# Minibinder substitutions against a cyclic nucleotide-binding domain

The target was a cyclic nucleotide-binding domain from Gammaproteobacteria.

Target sequence: MGTQLITRITELRAVELLSRAPLFKTLTSEDKRRFASTPGLFRFAKAGNSFIEQGEGDYSIYVVMTGRARILKDGVHVADVEAGQFVGEVAFILREPRTATVLAATDMILLKIDAENFVKLPIRAREIMKDKIIEGLEHRIAHMNDEIKRYRTEAEAQSDEPQDEDGKPAA

Starting binder: MSEVELLVADEERDFSKLAKMYAPQKVFREKQKEYEKEFERLLEKLRNAKNDKEVGEATFEILRLLVQMNADVAEELAKELQ

Computed backbone of the complex, before any changes:
């Protein structure tokens, strides 16, 4: 049931775990030590246990450090989560009930970060999380901008010959 | 300029860049005053942050606004496709 706080992790072991994660490769050793001191950060989830329950009001975001998880919506397996990925970001950001259950497919080591601890993270770690969330939003809005431009072009073509070309963003 | 002030400037640039990506959207133009008013209020909160904790709080609120803006655009796009 849920996760277990990893209580016997040494500072050295915690820094080693953070250093092996590509997500945090830009942190200095000092930042990793400060990040690792976050209360309740490192969590263990046993294979077969859920650590996010659909309908629950727990608004923590989780980072998968090792292992794999499965996302279930209404009992149906809809996606997998791999090491290096975030899960639970929507409820974390919007403070809405969980829309899916996340089940550990293997034994897992997770970082658990709630909003209170997010604001207390070392600046660099918080910036890394912010950057990943922004990257996701940028990709979504860029895709939606392309969809709108494509539909607008198709609508104009059905009324007349193309009146202007839709430009695509340069990469 | 203090470390906090440098961080604030960097974050404001990143958030402003992302916010500009919503400008082509029809729903953003229709709600432009609401989004810009709240975005500017939160940027002012970020600019007035005095320490790392206050920066983190403002950062979180701005992320929330941007996620909401994204959701609003997605909802409007879904309606237009019907």
């Amino acid at each position: 049931m849920g996760t277990q706080l990893i209580t016997r992790i040494t500072e050295l072991r915690a820094v080693e775990l953070l250093s092996r994660a590509p997500l945090f490769k830009t942190l200095t050793s000092e930042d990793k030590r400060r990040f690792a001191s976050t209360p309740g950060l490192f969590r263990f989830a046993k294979a077969g246990n859920s650590f996010i329950e659909q309908g629950e009001g727990d608004y923590s975001i989780y980072v998968v450090m090792t292992g794999r998880a499965r996302i279930l919506k209404d009992g149906v397996h809809v996606a997998d989560v791999e090491a290096g990925q975030f899960v639970g970001e929507v409820a974390f950001i919007l403070r809405e009930p969980r829309t899916a259950t996340v089940l550990a497919a293997t034994d897992m080591i997770l970082l658990k970060i709630d909003a209170e601890n997010f604001v207390k993270l070392p600046i660099r770690a918080r910036e890394i999380m912010k950057d990943k969330i922004i990257e996701g939003l940028e990709h979504r809005i860029a895709h939606m901008n392309d969809e709108i431009k494509r539909y607008r072009t198709e609508a104009e073509a059905q009324s007349d010959e193309p009146q202007d070309e839709d430009g695509k963003p340069a990469a | 300029m203090s470390e906090v002030e440098l961080l604030v400037a960097d974050e404001e640039r990143d958030f402003s860049k992302l916010a500009k990506m919503y400008a082509p959207q029809k729903v953003f133009r229709e709600k432009q005053k609401e989004y810009e008013k709240e975005f500017e209020r939160l940027l002012e909160k970020l600019r007035n942050a005095k320490n790392d904790k206050e920066v983190g709080e403002a950062t979180f609120e701005i992320l929330r606004l941007l996620v909401q803006m994204n959701a609003d655009v997605a909802e409007e796009l879904a309606k237009e496709l019907q």

All structures, and all judgments of whether binding rose, fell or held, were computed rather than measured.

## 1. D52E and A74I

In the binder's third helix, Asp52 touched target Ile123 and formed a salt bridge with Arg126, while Ala74 grazed target Met144. The substitutions were predicted to be favorable, and the mutant became the running best. Glu52 only brushed Arg126, but Ile74 packed against target Arg140, Ile141 and Met144. Extra hydrophobic burial may have helped, though neither change was isolated.

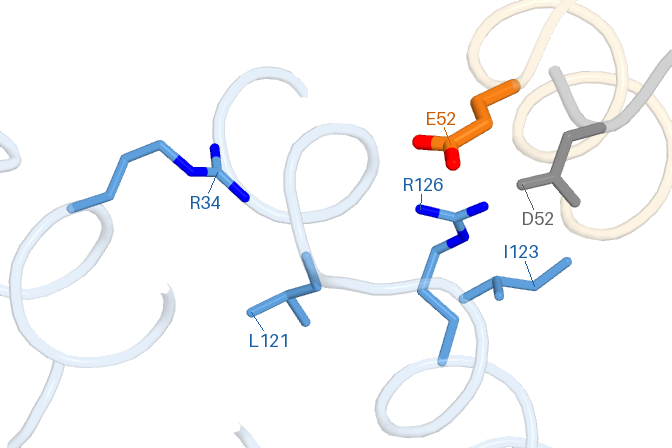
D52E near target Arg34, Ile123 and Arg126, with the old side chain gray, the new one orange and target residues blue. The close-ups each come from a single predicted structure, whose polar contacts are dashed; the description keeps to bonds found in a majority of the models.

## 2. E11D

Binder Glu11, in the first helix, paired with target Lys130 but lay near the like-charged Glu127. Carrying E11D, the modelled complex appeared more stable, and this mutant became the running best. The pose shifted, leaving Asp11 without steady contacts and bringing binder Met21, Pro24 and Gln25 against target Ile141 and Asn145. The shorter side chain may have eased repulsion.

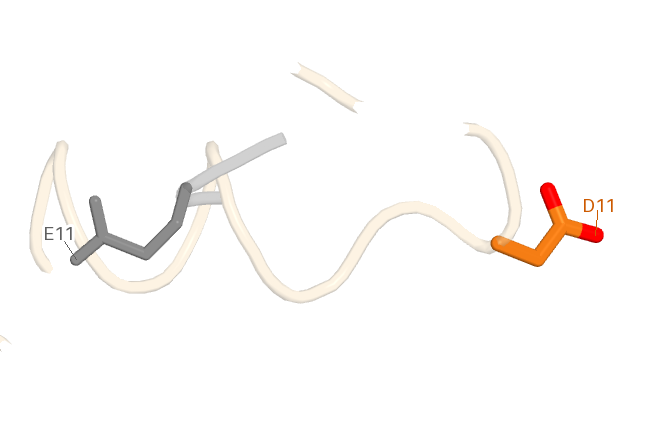
E11D, with the old binder laid onto the new pose and no target residue close enough to draw.

## 3. K53E and T59Q

In the third helix, binder Lys53 had no steady partner and Thr59 grazed target Lys130. The mutant was expected to bind less tightly than the running best and was dropped. Neither new residue held a contact, and a shifted pose undid the contacts just gained around target Asn145, possibly explaining the decline.

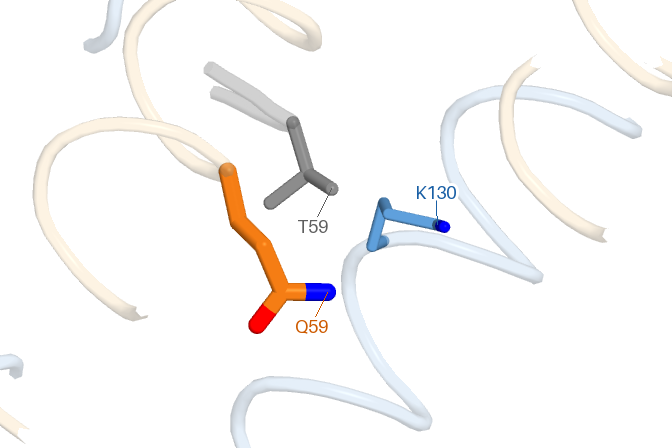
T59Q beside target Lys130.

## 4. D14N

Binder Asp14, in the first helix, made no lasting target contact. Following D14N, predicted binding was essentially unchanged, so the running best stood. Asn14 reached target Ile134 and binder Leu7 met target Ile123 and Glu127, while contacts around Asn145 disappeared. Gains and losses plausibly cancelled.

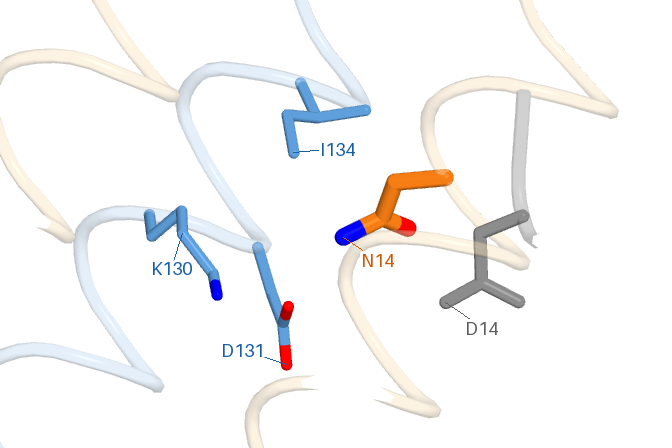
D14N near target Lys130, Asp131 and Ile134, with the old binder laid onto the new pose.

## 5. P24K, Q25Y, L77W and E80A

Binder loop residues Pro24 and Gln25 touched target Asn145, with Gln25 also engaging Ile141 and Met144. In the third helix, Leu77 lay against target Val78, Met144 and Ile148, and Glu80 against Ile148 and Tyr151. The set was predicted to be strongly unfavorable and was discarded. No reliable binding mode emerged, so the loss could not be traced to any one substitution.

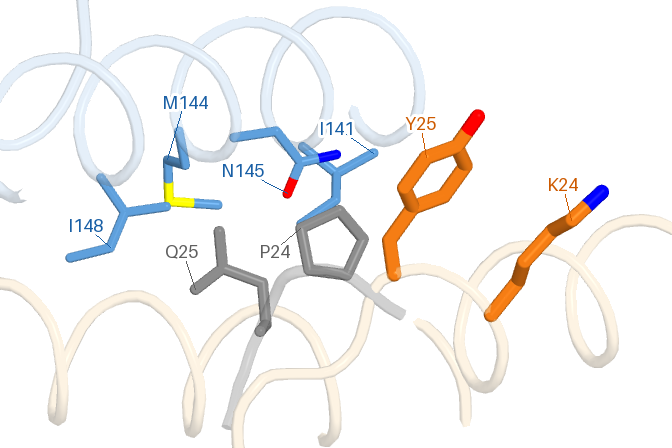
Q25Y and P24K near target Ile141, Met144, Asn145 and Ile148, with the mutant laid onto the earlier pose.

## 6. E3Q, P24Q, Q25N and R64M

Binder Glu3 touched target Asp131, Ile134 and Glu135, while Pro24 and Gln25 met target Asn145. Binder Arg64 rested on target Ile93 and Leu94, hydrogen-bonding to the Ile93 backbone. With these substitutions, the modelled complex appeared far less stable than the running best, which stayed. In the shifted pose Asn25 still bonded to Asn145, but Gln24 lost contact and Gln3 and Met64 only skimmed the target. Methionine's inability to replace the arginine's hydrogen bond may have contributed.

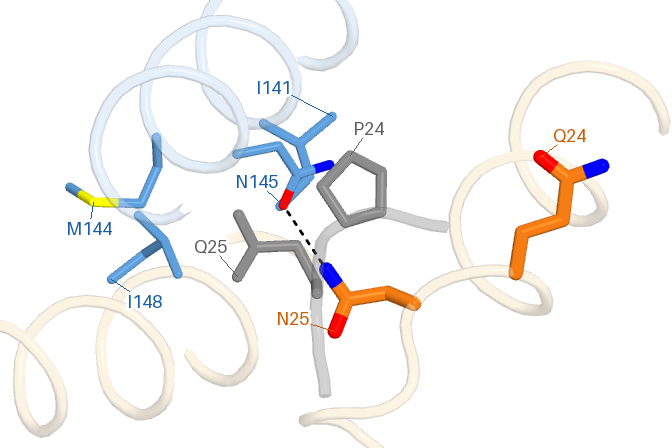
Q25N and P24Q near target Ile141, Met144, Asn145 and Ile148.

## 7. Q25Y and V67A

Binder Gln25 touched target Ile141 and hydrogen-bonded to Met144 and Asn145, while Val67, in the third helix, contacted target Glu89, Val90, Ile93 and Leu94. The mutant was expected to bind more weakly than the running best and was set aside. Tyr25 kept those partners and added Ile148; Ala67 lost only Glu89. Binder Pro24 and Ala71 also lost contacts, but these small changes did not clearly explain the result.

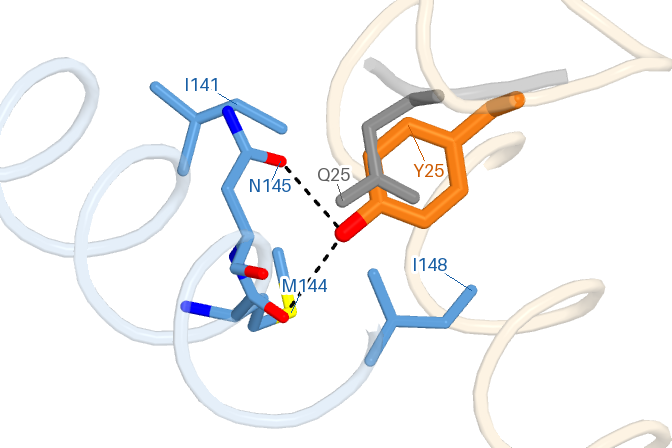
Q25Y among target Ile141, Met144, Asn145 and Ile148.

## 8. D10S

Binder Asp10, in the first helix, had no steady partner. Following D10S, predicted binding was severely impaired, and the mutant was rejected. Ser10 made no contact either, but the pose moved: binder Asp11 approached the like-charged target Glu127, and binder Gln25 and Arg64 lost hydrogen bonds to the target backbone. The effect was presumably indirect.

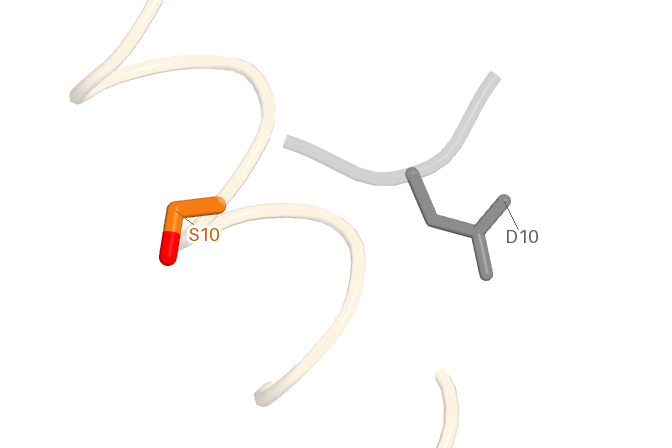
D10S, with the old binder laid onto the new pose and no target residue within drawing range.

## 9. D14N, K53E, V55M and V67A

Binder Asp14, Lys53 and Val55 lacked steady contacts, and Val67 touched target Glu89, Val90, Ile93 and Leu94. This combination was computed to be favorable and became the running best. In a shifted pose, Asn14 met target Ile134, Glu53 touched Lys120, Met55 grazed Ile123 and Arg126, and Ala67 sat against Ile93, Leu94 and Leu137. D14N alone had been neutral, and K53E and V67A had appeared in poorer mutants, so the gain may have come from V55M or from the substitutions acting together.

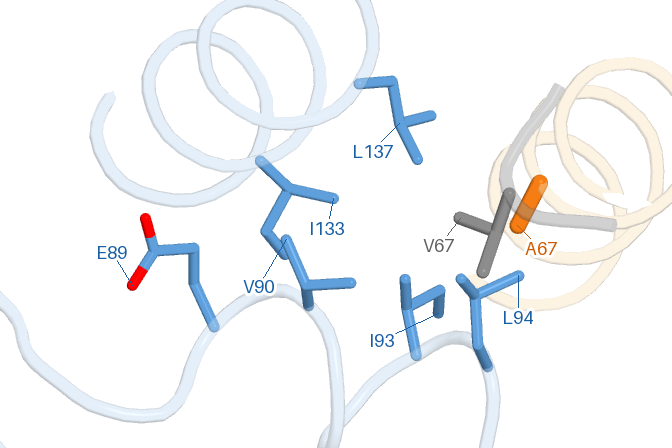
V67A near target Glu89, Val90, Ile93, Leu94, Ile133 and Leu137.

## 10. F60R and E80A

In the third helix, binder Phe60 nestled among target Phe92, Ile93, Ala115, Phe118 and Val119, while Glu80 touched target Ile148 and paired with Arg152. With both replaced, the modelled complex appeared far less stable, and the running best was kept. No dependable pose was found. Placing a charge in that hydrophobic pocket was probably costly, although E80A had also featured in the earlier mutant that lacked a pose.

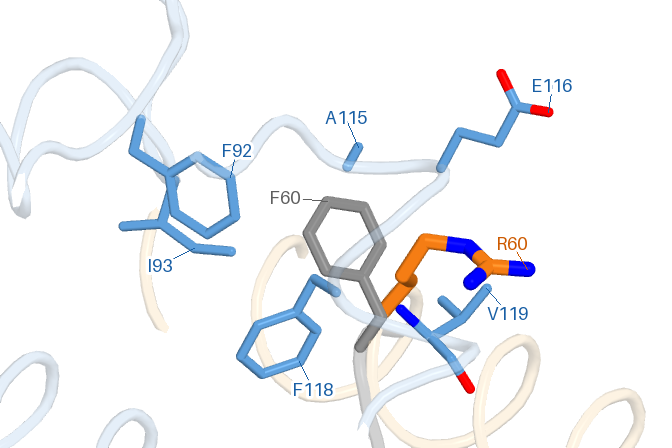
F60R among target Phe92, Ile93, Ala115, Phe118 and Val119, with the mutant laid onto the earlier pose.

## 11. T59V and L77R

Binder Thr59 rested on target Arg126, and Leu77 on target Met144 and Ile148. The mutant was expected to bind far less tightly than the running best and was dropped. Val59 touched target Lys130, whose salt bridge to binder Asp10 was lost. Arg77 hydrogen-bonded to target Asn145 and kept Ile148 but left Met144, perhaps because a charged group suited that hydrophobic surface poorly.

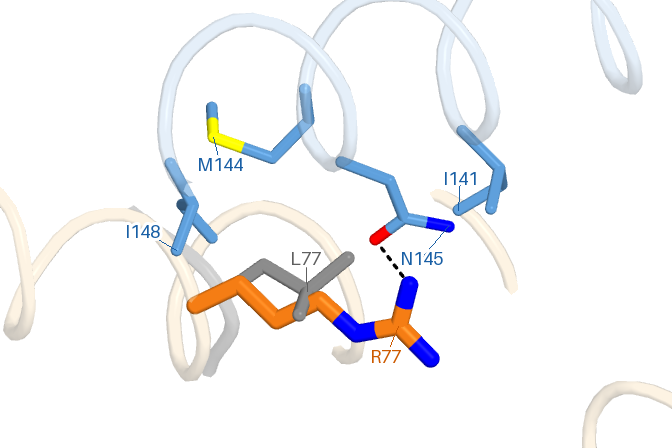
L77R near target Ile141, Met144, Asn145 and Ile148.

## 12. E3I, L66V, N70E and I74W

Binder Glu3 touched target Ile123, and Leu66 touched target Ile134. Binder Asn70 hydrogen-bonded to target Leu137 and Arg140, while Ile74 covered Arg140, Ile141 and Met144. Following these substitutions, predicted binding was about the same, and the running best stood. Ile3 kept Ile123, Val66 brushed Leu137 and Trp74 retained only Met144. A salt bridge from Glu70 to Arg140 may have offset the thinner packing.

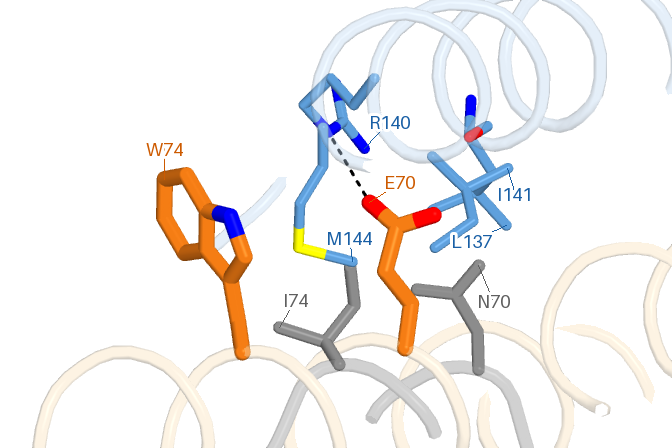
N70E and I74W near target Leu137, Arg140, Ile141 and Met144.

## 13. E57A and L81S

Binder Glu57 lay against target Val119, and Leu81, near the C-terminus, against target Glu147, Ile148 and Tyr151. The pair had no appreciable predicted effect and was not adopted. Ala57 still grazed Val119 and Ser81 kept Ile148 and Tyr151, suggesting that neither position needed a large side chain.

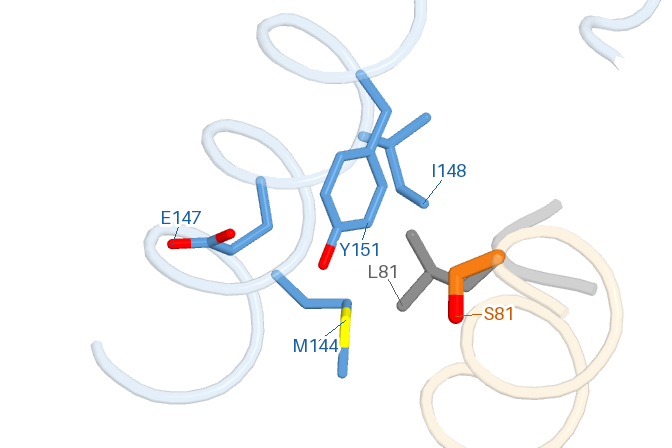
L81S near target Met144, Glu147, Ile148 and Tyr151.

## 14. L6R, E52D, A67V and I74A

Binder Leu6 had no steady partner, and Glu52 engaged target Arg34, Ile123 and Arg126. Binder Ala67 touched target Ile93, Leu94 and Leu137, and Ile74 spanned Arg140, Ile141 and Met144. With these changes, three of them reversions, the modelled complex appeared as stable as the running best, which remained. Arg6 brushed Ile123, Asp52 lost Arg34, Val67 kept the same partners and Ala74 held only Met144. New packing of binder Met55 on Ile123 and Leu77 on Ile141 may have compensated.

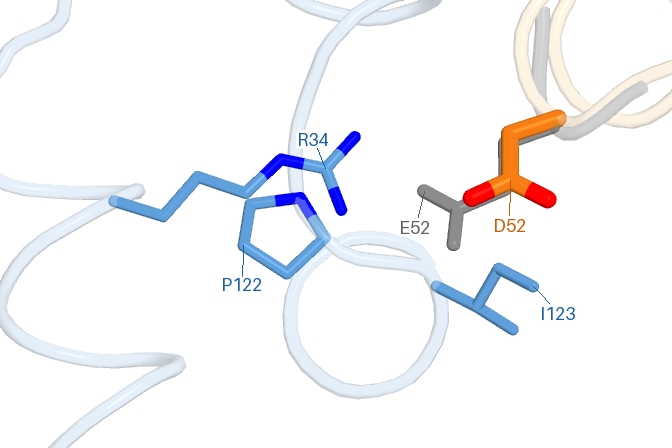
E52D near target Arg34, Pro122 and Ile123.

## 15. Q25Y

Binder Gln25 no longer held a steady contact in the running best. The Q25Y mutant was expected to bind about equally well and was not kept. Tyr25 hydrogen-bonded to target Asn145, but binder Met21 left target Ile141 and Leu63 left target Phe118, apparently an even trade.

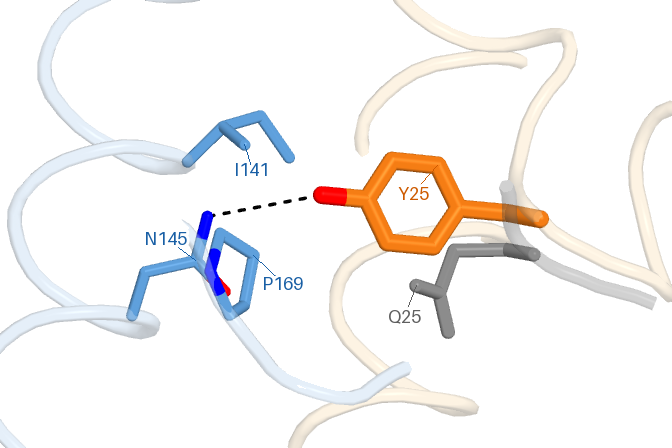
Q25Y near target Ile141, Asn145 and Pro169.

## 16. M21R

Binder Met21, in the first helix, lay against target Glu138 and Ile141. Following M21R, computed binding was essentially unchanged, and the running best stayed. Arg21 found no lasting partner, not even the acidic Glu138, suggesting that this position contributed little.

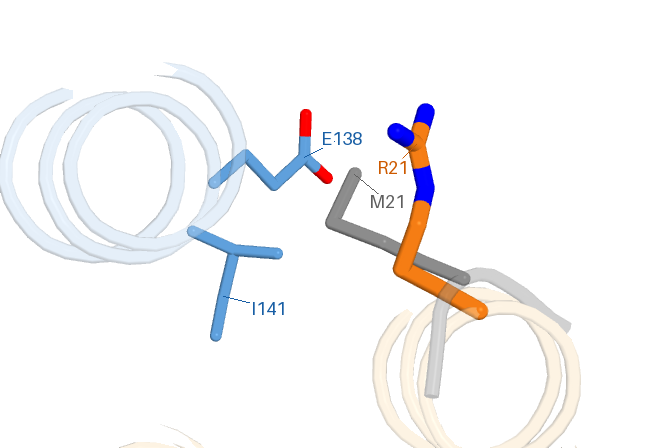
M21R near target Glu138 and Ile141.

## The best design and what the target favored

The best design was mutant 9, carrying E11D, D14N, D52E, K53E, V55M, V67A and A74I. Its interface was modelled confidently, and its predicted binding was far better than that of the starting binder.

Final binder: MSEVELLVADDERNFSKLAKMYAPQKVFREKQKEYEKEFERLLEKLRNAKNEEEMGEATFEILRLLAQMNADVIEELAKELQ

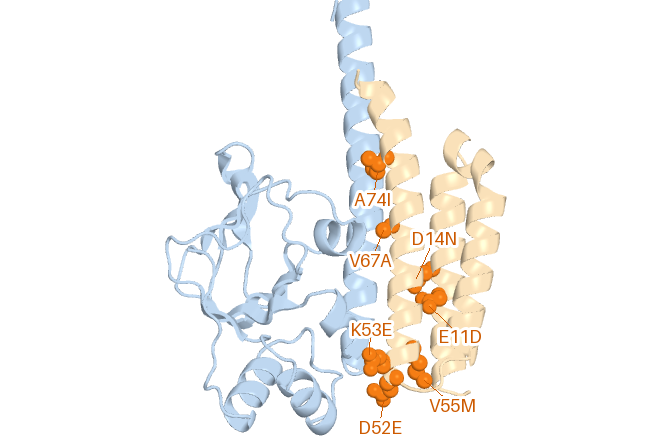
The final complex, with the target pale blue, the binder pale orange and side chains that differ from the start as orange spheres.

The predictions favored a largely hydrophobic face on the binder's third helix. Phe60 filled the pocket around target Phe92, Ile93 and Phe118, Leu63 packed on target Ile93, Ile133 and Ile134, and Leu77 covered target Met144 and Ile148. Alanine or valine fitted position 67, and Ile74 packed broadly but was replaceable.

Polar contacts bordered this face. Binder Arg64 hydrogen-bonded to the target Ile93 backbone, Asn70 or Glu70 met target Arg140, and Glu80 paired with target Arg152. On the first helix, the predictions favored aspartate at positions 10 and 11, both paired with target Lys130 in the final model. Binder positions 21, 25, 57 and 81 tolerated the substitutions tried in the final design.

The clearest substitution to avoid was D10S, which alone sharply lowered predicted binding. The predictions also disfavored mutants that put arginine at 60 or 77 or tryptophan at 77, or that replaced Thr59, Arg64 or Glu80, although each of these changes was tested only alongside others.